# Side-chain changes in a minibinder against a cyanobacterial BolA protein

The target was a BolA family transcriptional regulator from Cyanophyceae.

Target sequence: MDATATIKTILQEKIGATIVEIEDRSDLHKHHQGRMNAPVGSGHYDAIVVAASFAGKTMMQQHRMVYAALSDQMQTTIHALSLKTYTPEQWQQI

The binder was a helical miniprotein of 92 residues.

Starting sequence: SKKEVVRKVRKLIKKIKKSKDPKEILKLLDEMLEILEKSDEDVSEIFSIALTLIEIIRIRKEAGVITKEQLKSLVKDHAAMLKKAVKKFEKN

The two are predicted to dock like this:
Amino acid sequence: MDATATIKTILQEKIGATIVEIEDRSDLHKHHQGRMNAPVGSGHYDAIVVAASFAGKTMMQQHRMVYAALSDQMQTTIHALSLKTYTPEQWQQI
Amino acid sequence: SKKEVVRKVRKLIKKIKKSKDPKEILKLLDEMLEILEKSDEDVSEIFSIALTLIEIIRIRKEAGVITKEQLKSLVKDHAAMLKKAVKKFEKN
Repeated sequence: MDATATIKTILQEKIGATIVEIEDRSDLHKHHQGRMNAPVGSGHYDAIVVAASFAGKTMMQQHRMVYAALSDQMQTTIHALSLKTYTPEQWQQI
Repeated sequence: SKKEVVRKVRKLIKKIKKSKDPKEILKLLDEMLEILEKSDEDVSEIFSIALTLIEIIRIRKEAGVITKEQLKSLVKDHAAMLKKAVKKFEKN
């Protein structure tokens, strides 16, 4: 079971994201003492999410749409999420 | 002013790091968001980190799954991320 694939699928289904670029920033030398001796991912993710549903929304509103879609993952899997959100029009200008 | 944002946010980061109370941490993060919302500078990276921490704490607290150890780890890691983001913002 791939946590990044699960996150991508959820955002596509719940937000209608057309582009989801997500990376697990797991850094094995940063293994925390309070976790198991083998990391199953650090829970640190970088994500770029592009969705037409972001149009007319502030960055805070866009980010909260992502958090709401990922509420189960925010309880367990996600320890930190570096999030960038764009409309398709904004994304084309990059 | 960029200098005022940096000064105020750094002070809040220090207070957040010293707190063990999730309610106090959320209050301090809300104060940080208010400062960032009033800024006409590009504070989006700092804002995103603070907001992510708020939402993780809020969601886990509502679900009854936040432990003292998790809270300490969350705060430590996000404070480090915030310090880095503030330093980048200060440089530019």

The site on the target combined a helical surface, bearing M59, M60, H63, R64, Y67, M74 and Q75, with a loop at I78 and H79 and a strand running from A80 to L83. The binder laid its third helix across this surface, while its fourth helix met the target's H79 and A80.

None of these binders was made or assayed, so every structure and outcome here is a prediction. Each step altered the best binder so far, called the parent sequence.

## Step 1: E to R at position 55

In the binder's third helix, E55 formed a salt bridge with target R64 and leaned against target Y67. With arginine there, the binder was predicted to bind far worse. No reliable pose emerged, but the change probably turned an attraction to R64 into a repulsion between positive charges.

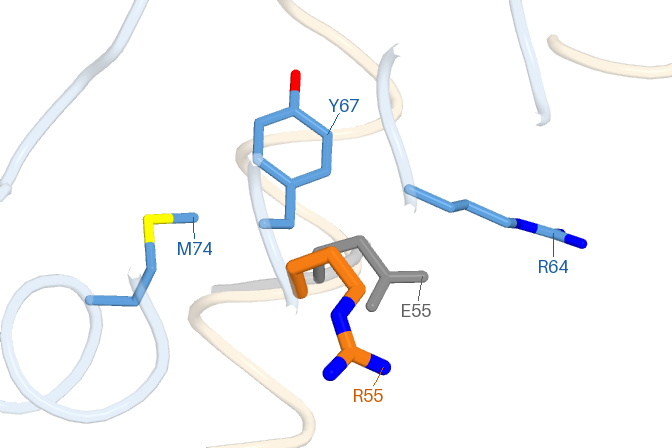
E to R at position 55 near target R64, Y67 and M74, with the old side chain gray, the new one orange and target residues blue. These views use one predicted model apiece and draw its polar contacts as dashes; some don't hold up in repeat predictions, and the text doesn't count them.

## Step 2: L to W at position 51 and R to Y at position 60

Along the same helix, L51 nestled against target M60, H63 and Y67, while R60 hydrogen-bonded to the target backbone at M74, Q75 and I78. The doubly aromatic variant ranked far lower and could not be placed with confidence. Tryptophan may have been too bulky, and tyrosine cannot reproduce arginine's spread of hydrogen-bond donors, but this step did not separate the effects.

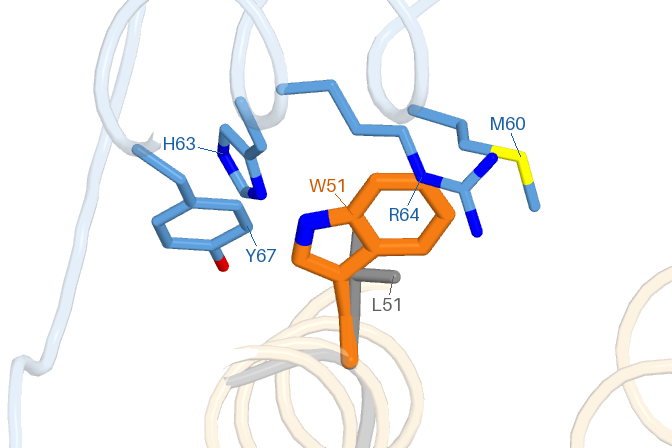
L to W at position 51, laid onto the parent's pose, with target M60, H63, R64 and Y67.

## Step 3: I to V at position 56

Binder I56, also in the third helix, touched target M74 and H79. Trimming it to valine left the ranking about level, and the parent sequence was kept. V56 still reached M74 but lost H79, while binder T52 picked up target A80. A slightly smaller hydrophobic residue seemed tolerable.

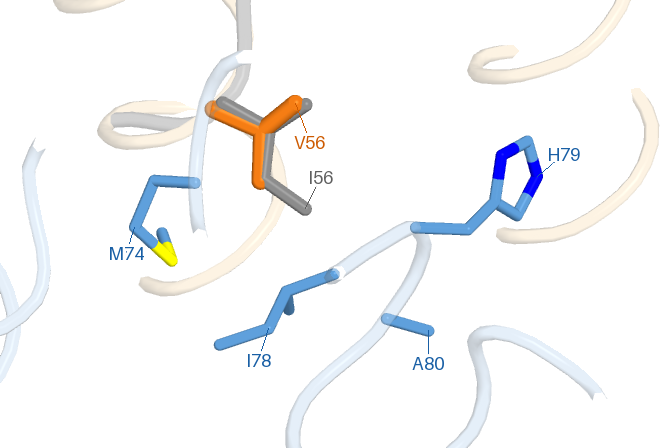
I to V at position 56, beside target M74, I78, H79 and A80.

## Step 4: I to R at position 56

The same isoleucine, lying against target M74 and H79, next became arginine. Predicted binding was much worse. There was no trustworthy pose to inspect, though a long, charged side chain plausibly fitted badly where a compact hydrophobic one had been.

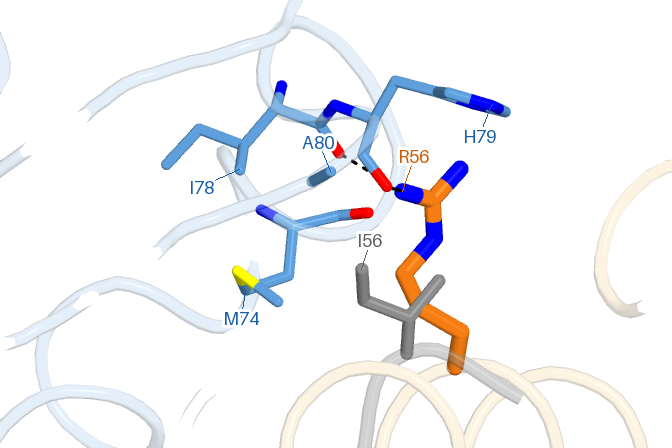
I to R at position 56, beside target M74, I78, H79 and A80.

## Step 5: L to Q at position 51 and A to K at position 63

Glutamine replaced the leucine that met target M60, H63 and Y67, and lysine replaced an alanine touching target Q75 from the end of the third helix. Together they ranked far below the parent sequence.

Q51 stayed against target M60 and Y67 and hydrogen-bonded to H63 and the M60 backbone, while binder K63 still touched Q75. The new bonds may not have repaid the cost of taking a polar amide out of water, although the lysine could also have contributed.

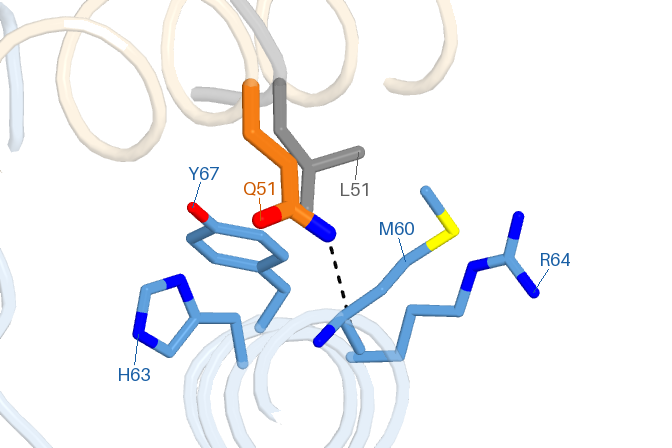
L to Q at position 51, among target M60, H63, R64 and Y67.

## Step 6: L to K at position 51

This time L51, with its contacts to target M60, H63 and Y67, was changed alone. The lysine variant was predicted to bind far worse and gave no dependable pose. A positive charge was probably costly in a largely hydrophobic patch so near target R64.

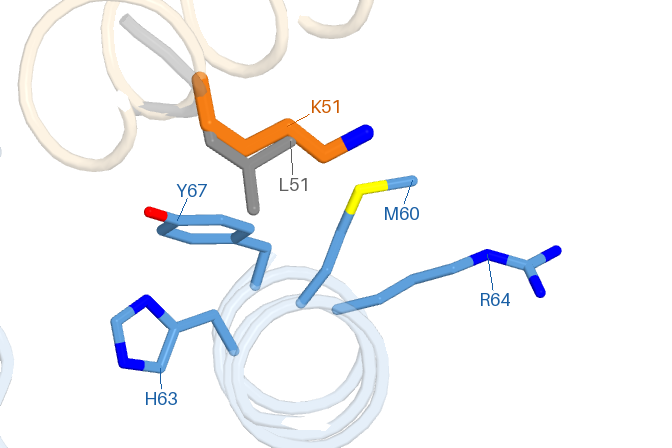
L to K at position 51, among target M60, H63, R64 and Y67.

## Step 7: F to A at position 47 and I to Y at position 54

Both changes lay in the third helix, where F47 rested on target M59 and M60 and I54 had no consistent contact with the target. The variant ranked far higher and became the parent sequence.

A47 only grazed M59, and Y54 made no steady target contact either. Binder E37 now reached target M60, and binder L51 exchanged target H63 for R64. Removing the phenyl ring may have let the binder settle more comfortably, or the tyrosine may have helped the binder's own fold. The contacts did not settle which change mattered.

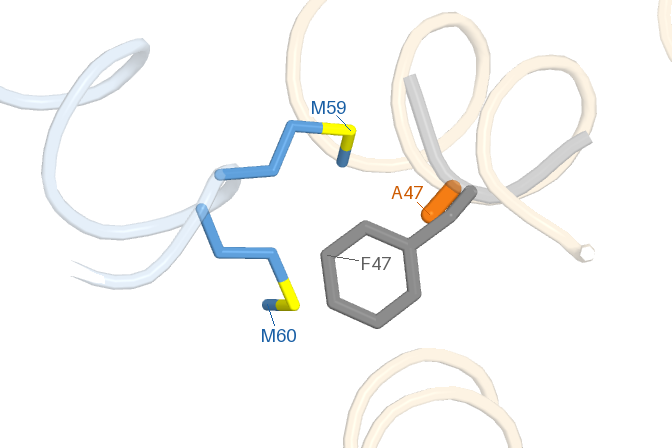
F to A at position 47, opposite target M59 and M60.

## Step 8: T to S at position 52

In the third helix, T52 hydrogen-bonded to target Y67 and to the backbone of target L81, a residue it also packed against. Serine, which lacks threonine's methyl group, was predicted to bind better and was carried forward alongside A47 and Y54.

S52 kept only the bond to the L81 backbone. Binder S48 gained a bond to the backbone of target L83, and binder L51 regained target H63. Meanwhile, binder I59 lost target S71, and binder R60 lost its bond to the target Q75 backbone. The smaller side chain perhaps let the helix lie better along the target strand.

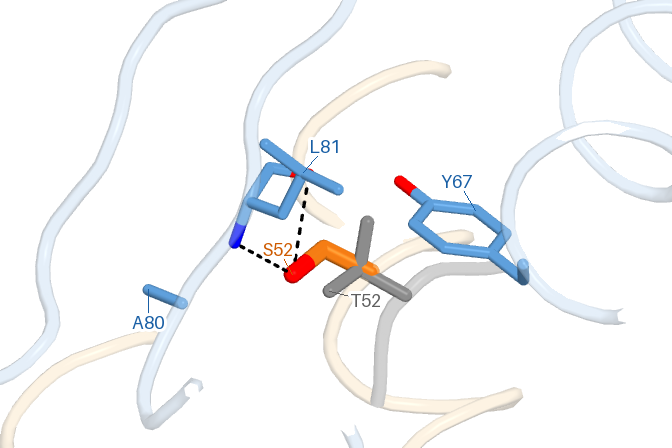
T to S at position 52, with target Y67, A80 and L81.

## Step 9: S to L at position 48

One helical turn away, leucine replaced the serine bonded to the backbone of target L83. This variant ranked lower. L48 packed against target M59 and H63, but the bond was gone, and among other shifts binder E37 and L51 lost target M60 and H63, respectively. The added hydrophobic contact apparently did not compensate for losing a small polar residue beside the strand.

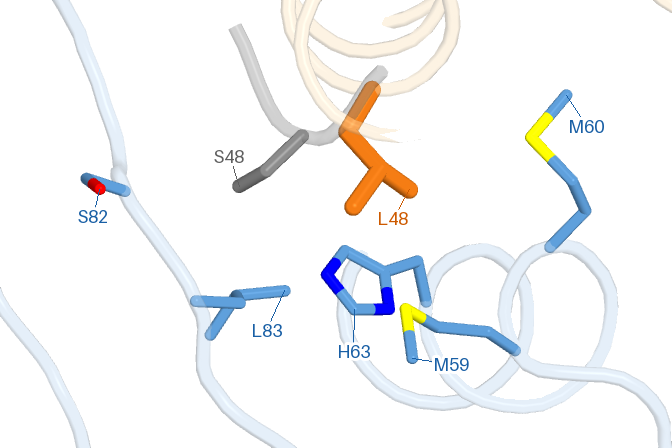
S to L at position 48, with target M59, M60, H63, S82 and L83.

## Step 10: S to E at position 44

Early in the third helix, S44 just brushed target M59. Glutamate left predicted binding essentially unchanged and was not adopted. E44 made fuller contact with M59 but found no charged partner, consistent with a permissive position at the rim.

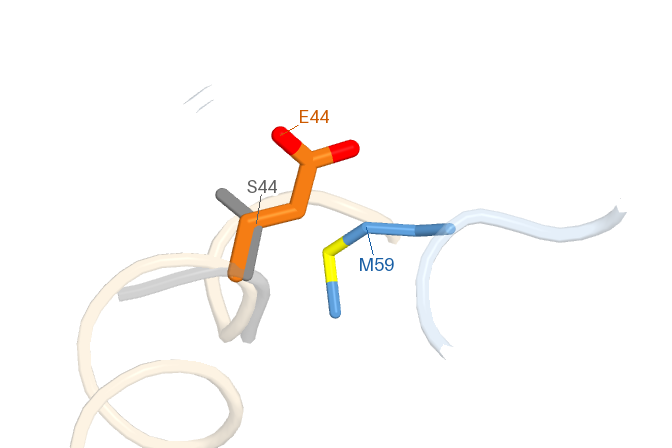
S to E at position 44, next to target M59.

## Step 11: L to F at position 74

L74, in the binder's fourth helix, lay against target H79. With phenylalanine the design ranked about the same, so the parent sequence stood.

F74 kept that contact. Binder D77 moved its hydrogen bond from target H79 to H44, binder R60 added contacts with target M74 and T76, and binder M81 lost target A80. These gains and losses may have roughly cancelled.

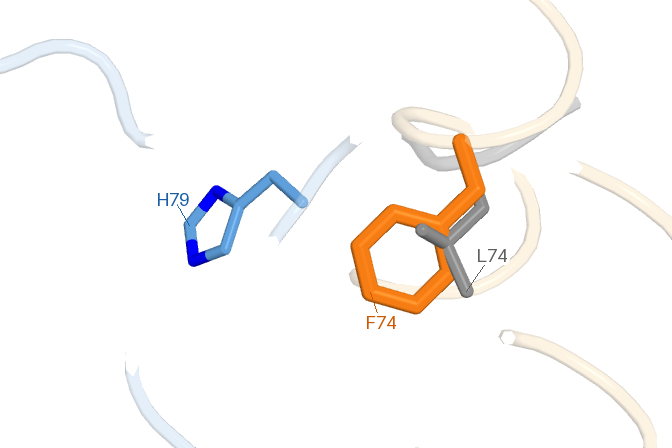
L to F at position 74, next to target H79.

## Step 12: I to F at position 56 and A to H at position 63

Rings replaced both I56, which touched target M74 and H79, and A63, which touched target Q75. The pair was predicted to bind much worse.

F56 spread across target M74 and I78 through L81, and the new histidine still met Q75. However, binder L51 lost target H63 and binder M81 lost target A80. The phenyl ring may have wedged the surfaces apart despite its wider reach, though the histidine's share was unresolved.

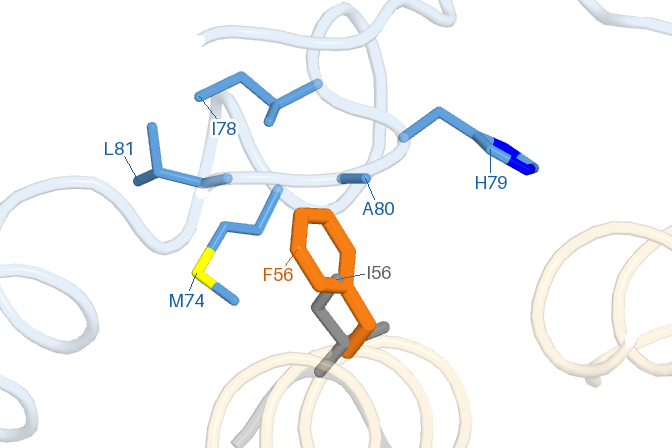
I to F at position 56, with target M74, I78, H79, A80 and L81.

## Step 13: L to I at position 51 and I to R at position 56

This step altered both the leucine against target M60, H63 and Y67 and the isoleucine against target M74 and H79. The result ranked far lower.

I51 retained the leucine's partners. R56 kept those of the isoleucine and hydrogen-bonded to the target backbone at M74, I78 and H79, but binder R60 lost its bond to I78 and binder I59 lost M74. The new arginine may have competed with its neighbours. It had also fared badly alone in step 4, whereas I51 was never tested separately.

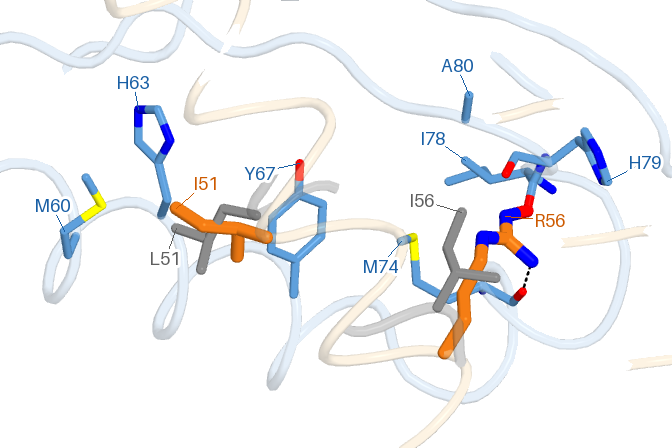
L to I at position 51 and I to R at position 56, with target M60, H63, Y67, M74, I78, H79 and A80.

## Step 14: R to K at position 60 and D to S at position 77

Binder R60 bonded to the target backbone at M74 and I78 and lay against Q75. From the fourth helix, D77 touched target H44 and hydrogen-bonded to target H79. Changing both made predicted binding far worse.

K60 bonded to the backbone at M74 and Q75 but missed I78, and S77 scarcely reached either histidine. Both changes probably loosened the hold on the target loop.

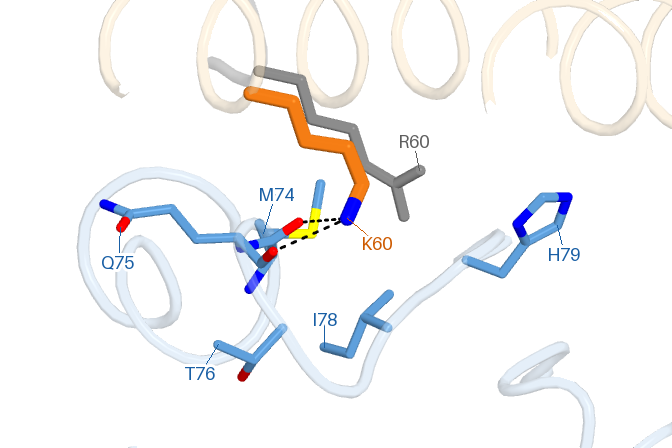
R to K at position 60, with target M74, Q75, T76, I78 and H79.

## Step 15: L to W at position 51

Tryptophan was now tried alone in place of the leucine that met target M60, H63 and Y67. It ranked far below the parent sequence. W51 contacted target H63, R64 and Y67 but not M60. Taken with the lysine result, this suggested that the patch called for moderate size as well as hydrophobicity.

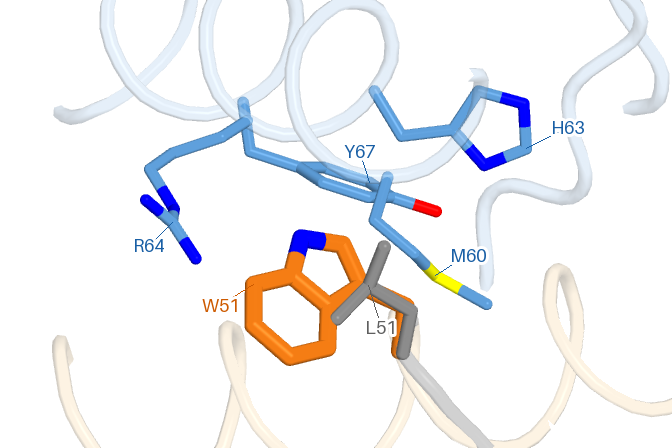
L to W at position 51, among target M60, H63, R64 and Y67.

## Step 16: R to K at position 60

With binder D77 left intact, lysine replaced the arginine bonded to the target backbone at M74 and I78. The binder was predicted to bind worse.

K60 touched target Q75 and bonded only to its backbone. The charge was preserved, so arginine's reach and broad guanidinium group were probably what counted. The larger drop in step 14 suggested that D77 contributed too.

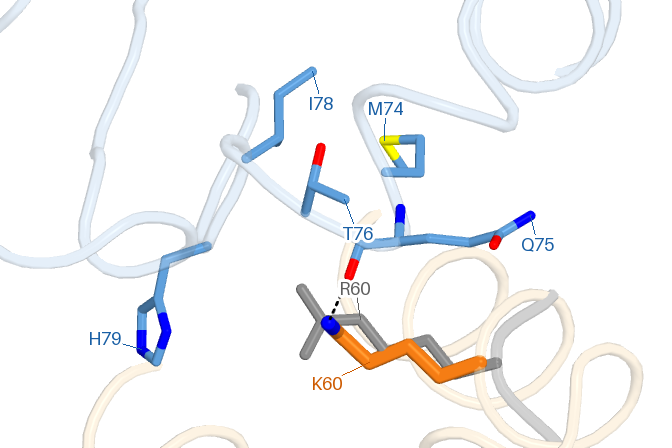
R to K at position 60, near target M74, Q75, T76, I78 and H79.

## Step 17: E to I at position 37

From the binder's second helix, E37 rested on target M60. Isoleucine ranked about level with it and was not kept. I37 made the same contact, suggesting that the carbon portion of either side chain sufficed.

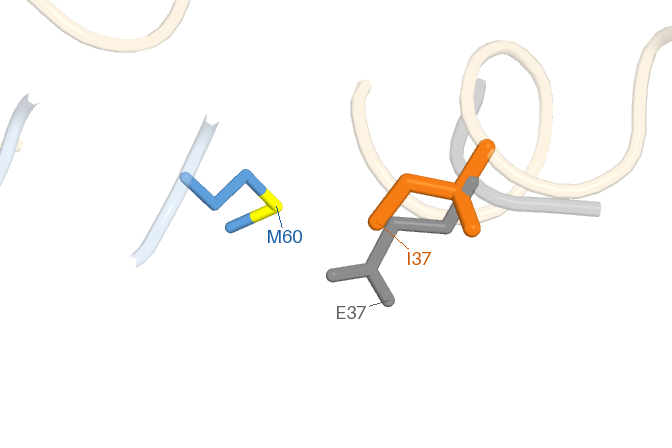
E to I at position 37, next to target M60.

## The design with A47, S52 and Y54

The best design overall came from step 8 and ranked far higher than the start. It carried F to A at position 47, T to S at position 52 and I to Y at position 54, and its interface was predicted with confidence.

Final sequence: SKKEVVRKVRKLIKKIKKSKDPKEILKLLDEMLEILEKSDEDVSEIASIALSLYEIIRIRKEAGVITKEQLKSLVKDHAAMLKKAVKKFEKN

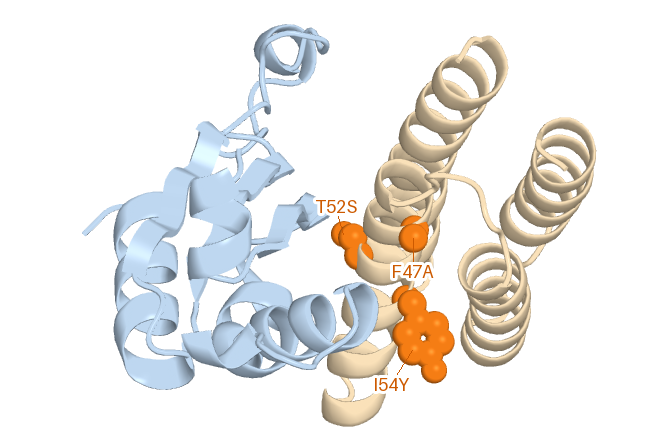
The whole final complex, with the target pale blue, the binder pale orange and side chains that differ from the start as orange spheres.

## What this target wanted from a binder

The predictions favored an interface carried mainly by the binder's third helix, with moderately sized aliphatic residues at its centre: leucine at 51 against target M60, H63 and Y67, and isoleucine or valine at 56 against target M74. Around these they favored glutamate at 55 opposite target R64, arginine at 60 reaching the target backbone at M74 and I78, and serines at 48 and 52 bonding to the target strand. Aspartate at 77 appeared to help near target H79. Alanine at 47 and tyrosine at 54 were favored as a pair, while binder positions 37, 44 and 74 each tolerated the one alternative tried.

The predictions argued against positive charge at binder positions 51, 55 and 56, tryptophan at 51, leucine at 48 and lysine at 60. Glutamine at 51 and phenylalanine at 56 also looked unfavorable, though each was tried only alongside a change at 63. Several lower-ranked variants made new contacts, so a side chain's fit seemed to matter more than how much of the target it touched.